Single changes to a minibinder against a putative archaeal adenylate kinase

The target, a putative adenylate kinase from Archaea: MFNGSVKWPTMADDLCIAITGTPGTGKTSICEYMGENGYAYYSVETLAEENGCLGEIDSEDDSAPVDIHELADKWQCEEAGVVFVDGHLSHLLDVEAIVVLRCNPKIIETRLSQRGYRDKKIVANMEWEMISGVWSEMLEFEIETPCLEVDSTEKTPQQICEEILDWIEEGCQSLNVEENATEAIDWLSTTS

The starting binder, a minibinder of 63 residues: MKEELLELIDRKFYKMPFIKKKLKKLVDYKFADEESMTEEEMRDKYDRVISLIEAFLERRKRR

Predicted starting complex, target first:
Amino acid sequence: MFNGSVKWPTMADDLCIAITGTPGTGKTSICEYMGENGYAYYSVETLAEENGCLGEIDSEDDSAPVDIHELADKWQCEEAGVVFVDGHLSHLLDVEAIVVLRCNPKIIETRLSQRGYRDKKIVANMEWEMISGVWSEMLEFEIETPCLEVDSTEKTPQQICEEILDWIEEGCQSLNVEENATEAIDWLSTTS
Amino acid sequence: MKEELLELIDRKFYKMPFIKKKLKKLVDYKFADEESMTEEEMRDKYDRVISLIEAFLERRKRR
């Protein structure tokens, strides 16, 4: 049976692309929209479960933490075509390109509250976003993978996905990690 | 407490200028109204920053 869901963009090479960002930035919505348009995607949690990289369920969270370093050692993307990996730690995996979603911390607060997150966890995620946590990790782990930063605050999933797919079609052009981090959104900057 | 956090950040992150700068900005933000905060409020904010620092350093160590 031929699959008629292979559409935009058409890529010359196979690519595994991380969709990362602080919880509440909209990663899952982006990956779900990509899936509706024929792209495969996988969650880090699912990959971790399949590779035995989940720890004990945290009774305060009702979730199992991911051993991301073990997962990075065990997992390699073997899918044909363009595929996406969804997770706030996905930038630490062996991927060919990284999309860093950013979102206004006040919007993150609202989204995580609507999901029923406890206040401590909401504040932790807001503060992680405020300190540019993903970029801090990219620098400290010396990740030189091509990156695109996308501010999701006032964009629909369609707009974000189109921006991502255009970037992919143009060859995933990227500054180096230090330049990207320097130019990245700073939620703590003051305007006067 | 603010000054203690700033000194800790300088000591722990002297080789990591990006995160150092971000953490110091966060402390300035969280303690902007320290004259109107109770001791309990200041302690809570202090503890939250400590937790954030520890979480970052722990993930880095497992590398």

The site was largely helical. On the target it included the hydrophobic side chains of Trp128, Met130, Ile131, Trp135 and Leu139, along with charged residues such as Lys120, Glu127, Glu137, Glu140 and Asp186. The binder met this surface mainly with its second and third helices. All structures here were modelled, and every verdict rests on a predicted interface score, with no affinity measured. Each mutant carried one change and was compared with the parent, meaning the best design up to that point.

Mutant 1. Val49, in the binder's third helix, was changed to Ile. The valine had no steady contact with the target. The mutant was a better predicted binder and became the parent. Ile49 made no steady contact either, but the binder's Arg48 now reached target Lys120 and its Leu52 reached target Trp128, while its Lys22 lost touch with target Ser132. The extra carbon may have adjusted the binder's own packing and so the seating of the helix.

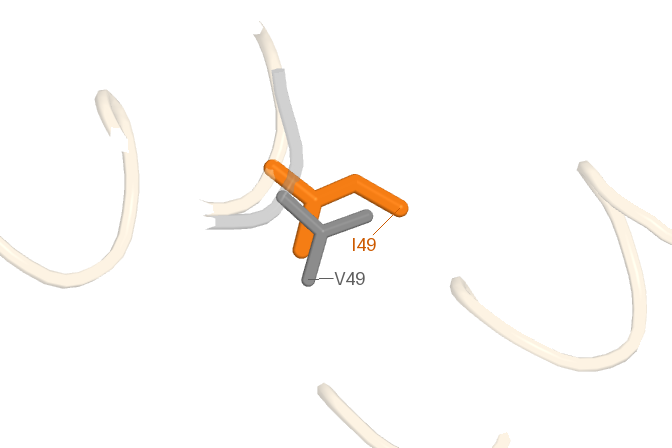
Val49 to Ile, with no target residue near enough to draw; close-ups show the old side chain in gray, the new one in orange and target residues in blue. Only one of the repeated predictions is pictured each time, with dashes for its possible hydrogen bonds; the text counts only contacts that most of the models share.

Mutant 2. Arg62, near the binder's C-terminus, rested against target His69 and was changed to Gly. The calculation rated the two designs about equally, and the parent stayed. Gly62 only grazed His69. Since a whole side chain could go at little cost, this contact probably contributed little.

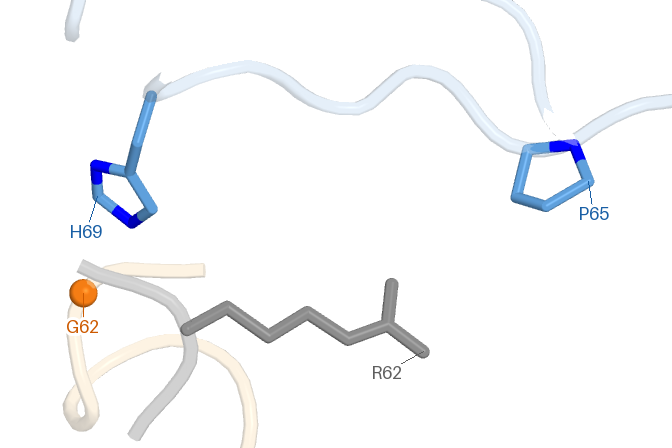
Arg62 to Gly, with target Pro65 and His69.

Mutant 3. In the binder's second helix, Lys22 lay against target Ile131 and formed a salt bridge with target Asp186. Changing it to Asn left the score essentially level, so the parent was kept. Asn22 gave up the bridge but still touched Ile131 and hydrogen bonded to its backbone. Either the new bond compensated or the bridge had been worth little.

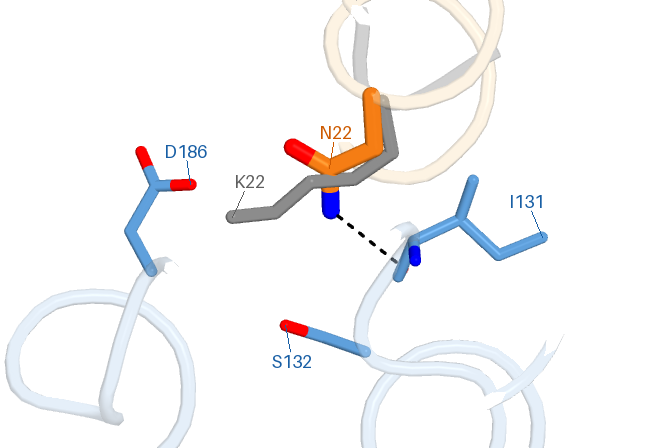
Lys22 to Asn, with target Ile131, Ser132 and Asp186.

Mutant 4. The binder's Lys22, with its contacts to target Ile131 and Asp186, was next changed to Leu. This mutant was neither favored nor disfavored and was set aside. Leu22 kept only the contact with Ile131. With no polar bond replacing it, the salt bridge looked dispensable, although hydrophobic packing may have offset a small loss.

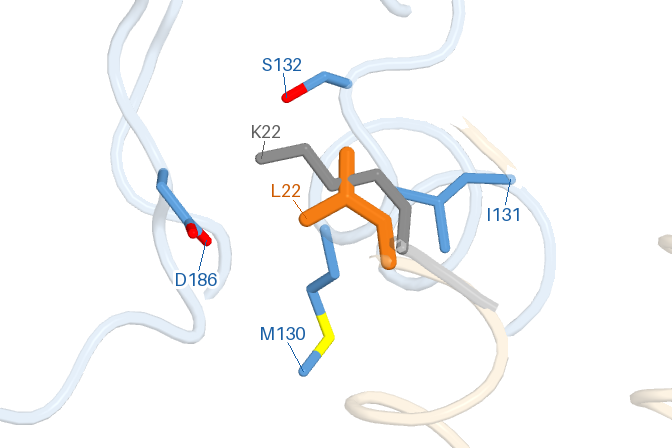
Lys22 to Leu, with target Met130, Ile131, Ser132 and Asp186.

Mutant 5. Leu26 of the binder's second helix, nestled against target Glu127, Met130 and Ile131, was changed to Asn. The result was far inferior by the score and was discarded. Asn26 hydrogen bonded to Glu127 and touched target Ile131 and Leu188, but no longer Met130. The binder also lost packing between its Tyr29 and Met130, its Lys30 and Glu127, and its Arg48 and target Lys120. An amide is costly to strip of water, and placing one on this hydrophobic patch probably loosened the surrounding interface by more than a hydrogen bond could repay.

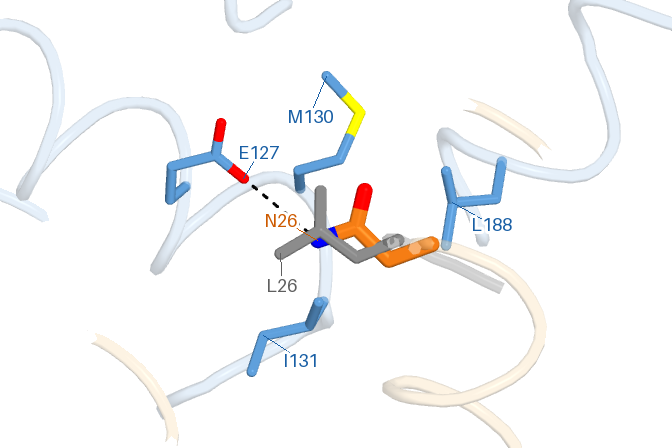
Leu26 to Asn, with target Glu127, Met130, Ile131 and Leu188.

Mutant 6. Arg59, in the binder's third helix, was changed to Leu. The arginine had a backbone hydrogen bond with target His69, leaned on target Leu89 and Glu137, and formed a salt bridge with that glutamate. The calculation disfavored the mutant, and the parent stood. Leu59 retained only packing against Glu137, and a new hydrogen bond from binder Arg63 to the backbone of target Glu140 did not make up the difference. Leucine apparently lacked the reach and charge that this position used.

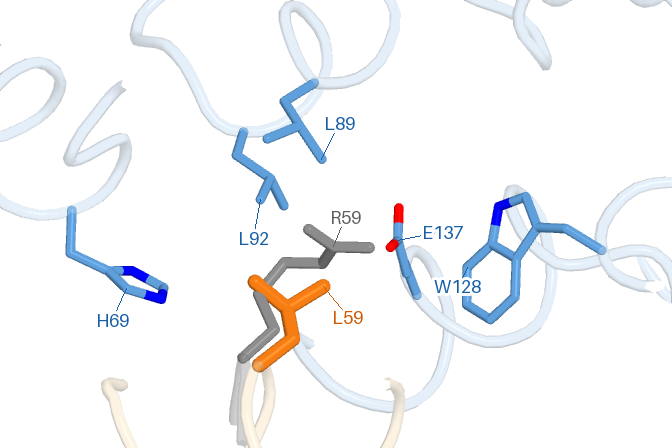
Arg59 to Leu, with target His69, Leu89, Leu92, Trp128 and Glu137.

Mutant 7. Ile19, in the binder's second helix, touched target Ser136 and was changed to Leu. This gave a poorer predicted binder, which was dropped. Leu19 still touched Ser136, but the binder's Met16, Arg48 and Leu52 lost contact with target Glu140, Lys120 and Trp128, respectively, while its Arg59 gained Trp128. Moving the side chain's branch point outward may have shifted how both helices sat, undoing the contacts that had arrived with Ile49.

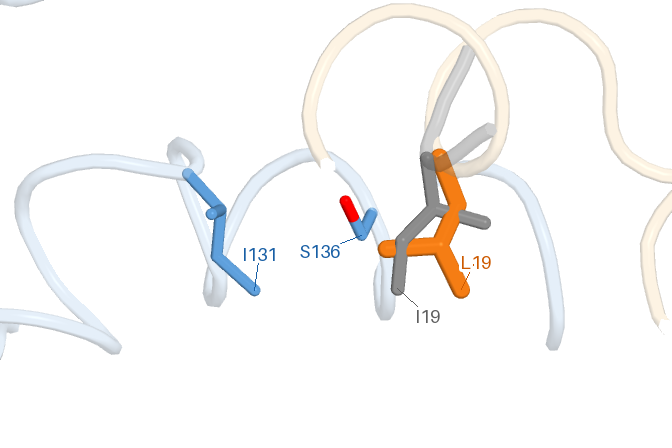
Ile19 to Leu, with target Ile131 and Ser136.

Mutant 8. The binder's Arg48, on the third helix, lay against target Lys120 and Val123. It was changed to Asn. The mutant was superior by the score and took over as parent, now carrying both Ile49 and Asn48. The asparagine touched Val123 but no longer Lys120. A plausible explanation is that a short, neutral side chain relieved repulsion between two positive charges, so that losing a contact was an advantage.

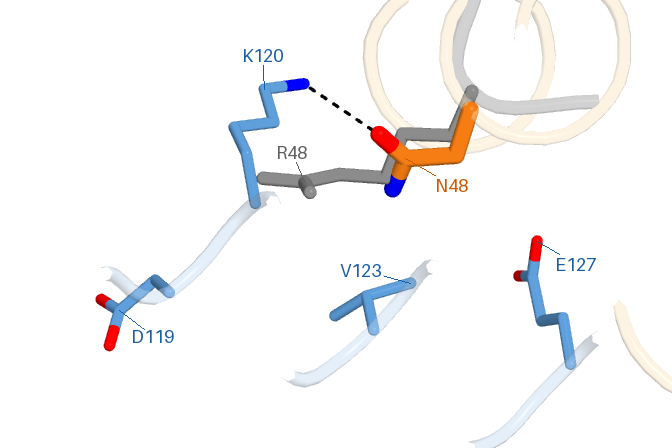
Arg48 to Asn, with target Asp119, Lys120, Val123 and Glu127.

Mutant 9. One helical turn along the binder, Ser51 had no steady target contact and was changed to Asp. Predicted binding was about the same, and the change was not adopted. Asp51 did form a salt bridge with target Lys120. Such a pair competes with water for both partners, which may be why it brought no clear gain.

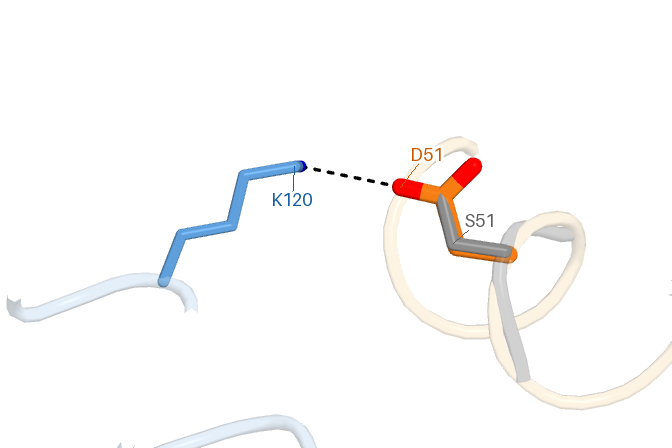
Ser51 to Asp, with target Lys120.

Mutant 10. Binder Lys22, still touching target Ile131 and paired with target Asp186, was changed to His. The score hardly moved, and the parent remained. His22 kept the Ile131 contact without the salt bridge. Lys, Asn, Leu and His had all reached Ile131 and fared alike, suggesting that the position was indifferent to much of their chemistry.

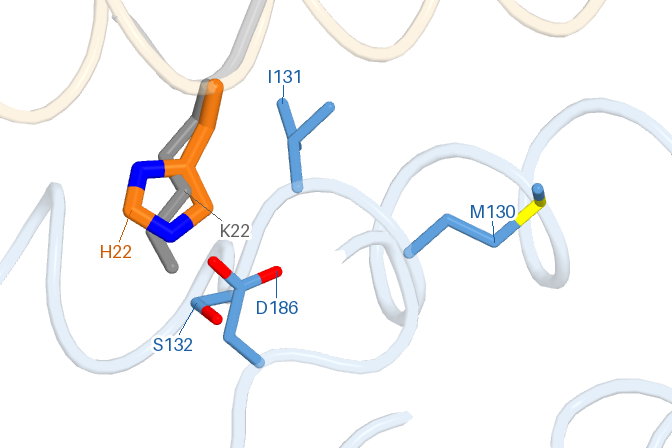
Lys22 to His, with target Met130, Ile131, Ser132 and Asp186.

Mutant 11. Lys30, in the binder's second helix, ran alongside target Glu127 and formed a salt bridge with it. Its change to Asn produced a comparable predicted binder, which did not replace the parent. Asn30 hydrogen bonded to the same glutamate, so a positive charge seemed unnecessary here.

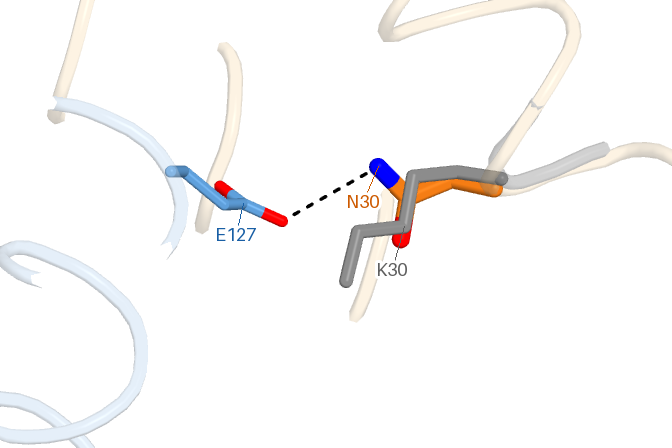
Lys30 to Asn, with target Glu127.

Mutant 12. Leu52 of the binder's third helix was changed to Ile. The leucine had fitted against target Glu127, Trp128 and Ile131. By the score the mutant was inferior, and Leu52 was retained. Ile52 touched only Glu127, having lost both hydrophobic partners. The two isomers are equally large, but isoleucine branches nearer the backbone and probably could not fill the same space.

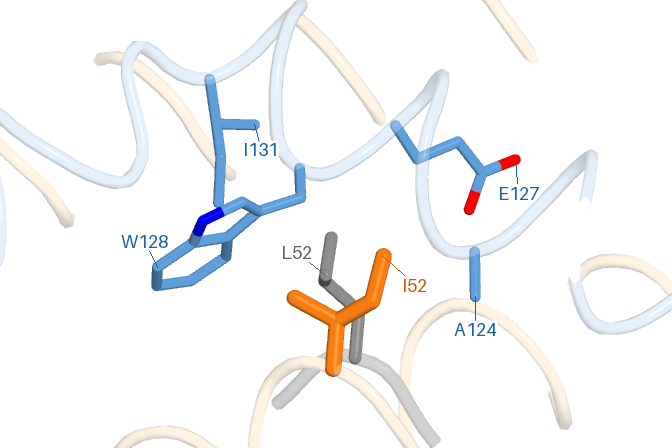
Leu52 to Ile, with target Ala124, Glu127, Trp128 and Ile131.

Mutant 13. Tyr29, in the binder's second helix, covered target Met130 and Leu188 and was changed to Val. The calculation showed no real preference, leaving the parent in place. Val29 merely brushed those residues and target Thr191. The ring's packing evidently added little, perhaps because it lay toward the rim of the interface.

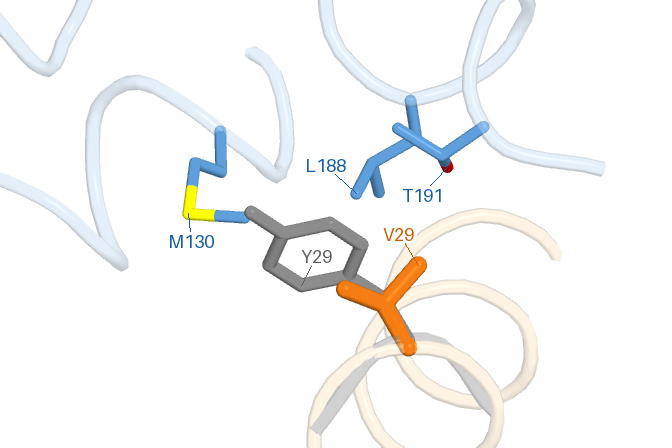
Tyr29 to Val, with target Met130, Leu188 and Thr191.

Mutant 14. The binder's Lys30, salt bridged to target Glu127, was this time changed to Val. Mutant and parent were roughly tied by the score, and the lysine stayed. Val30 scarcely reached Glu127 and could not hydrogen bond through its side chain. Together with the Asn variant, this suggested that no polar link was needed at this position.

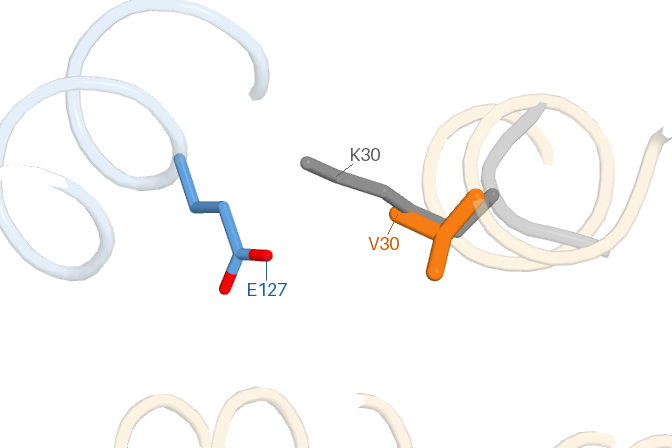
Lys30 to Val, with target Glu127.

Mutant 15. Lys25 of the binder's second helix formed a salt bridge with target Asp186 and rested on target Leu188. It was changed to Arg. Predicted binding was essentially unaltered, so the parent carried on. Arg25 reproduced both interactions, as might be expected of another long, positive side chain. Whether the charge itself mattered was left untested.

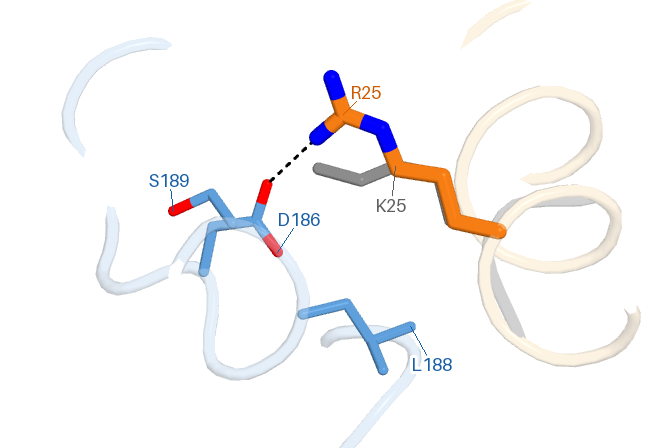
Lys25 to Arg, with target Asp186, Leu188 and Ser189.

Mutant 16. In the current parent, binder Arg62 touched target His69 and also formed a salt bridge with target Asp67. It was changed to Lys. The mutant scored on a par with the parent and was not taken forward. Lys62 kept His69 but lost the bridge. As with Gly, the likely reason was that the binder's tip bore little of the load.

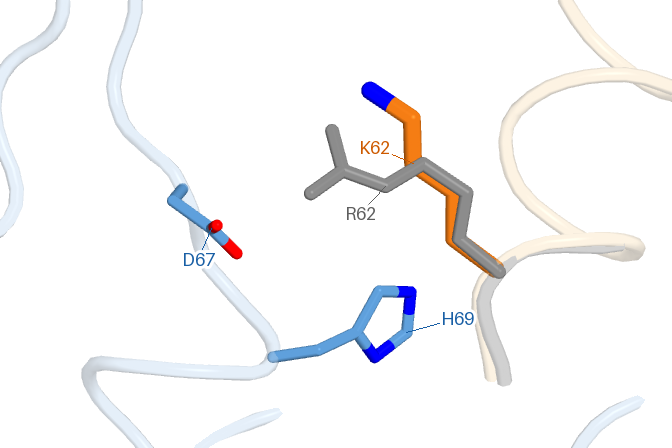
Arg62 to Lys, with target Asp67 and His69.

Mutant 17. Asp44, in the binder's third helix, had no steady contact with the target and was changed to Phe. The calculation found little to separate the designs, and the parent was kept. Phe44 reached target Val123, but a hydrophobic touch at the margin may have buried too little surface to matter.

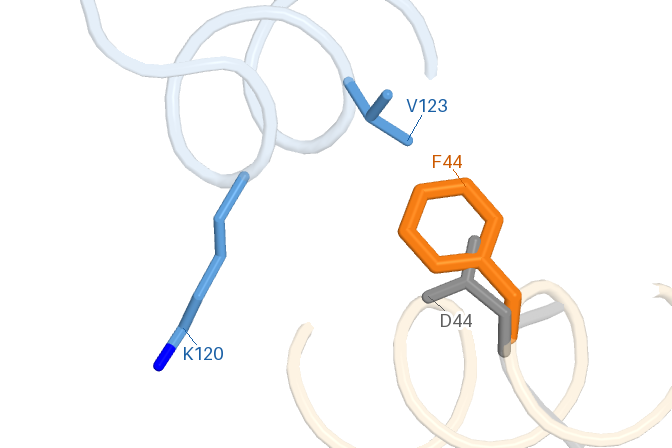
Asp44 to Phe, with target Lys120 and Val123.

The best design overall was mutant 8, which combined Val49 to Ile with Arg48 to Asn. It was a far better predicted binder than the starting design, and its interface was modelled with confidence.

Its sequence: MKEELLELIDRKFYKMPFIKKKLKKLVDYKFADEESMTEEEMRDKYDNIISLIEAFLERRKRR

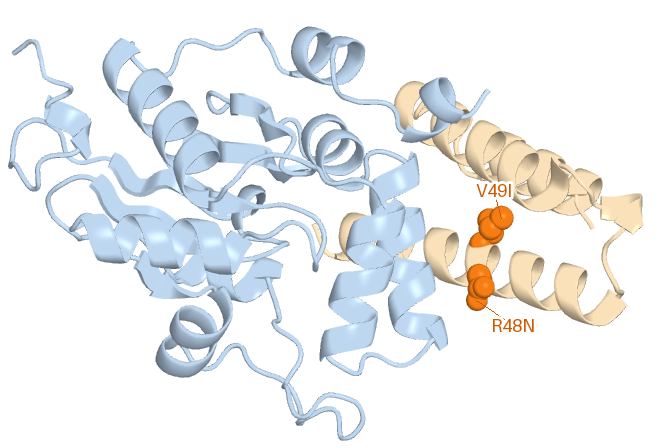
The final complex, with the target in pale blue, the binder in pale orange and the changed side chains, Asn48 and Ile49, as orange spheres.

Above all, the predictions favored well-fitted hydrophobic side chains over target Trp128, Met130 and Ile131. Binder Leu26 and Leu52 served this patch, with Ile19 nearby against target Ser136. A polar residue at 26 was strongly disfavored, and even exchanging Leu and Ile at 19 or 52 carried a cost. Binder Phe18, Leu23 and Phe56 also lay on the target's central surface, but were never varied, so their importance was not established.

On the polar side, the calculation preferred the long, positive Arg to Leu at binder position 59, facing target Glu137 and His69. It preferred the short, neutral Asn to Arg at 48, beside target Lys120, and Ile to Val at 49, just out of contact with the target. Binder positions 22, 29, 30 and 62 tolerated varied side chains, 25 accepted Lys or Arg, and new contacts from 44 or 51 earned nothing clear. The predictions thus favored preserving the shape of the hydrophobic center, keeping Arg59 and avoiding a positive charge at 48, while giving little reward for extra contacts around the edge.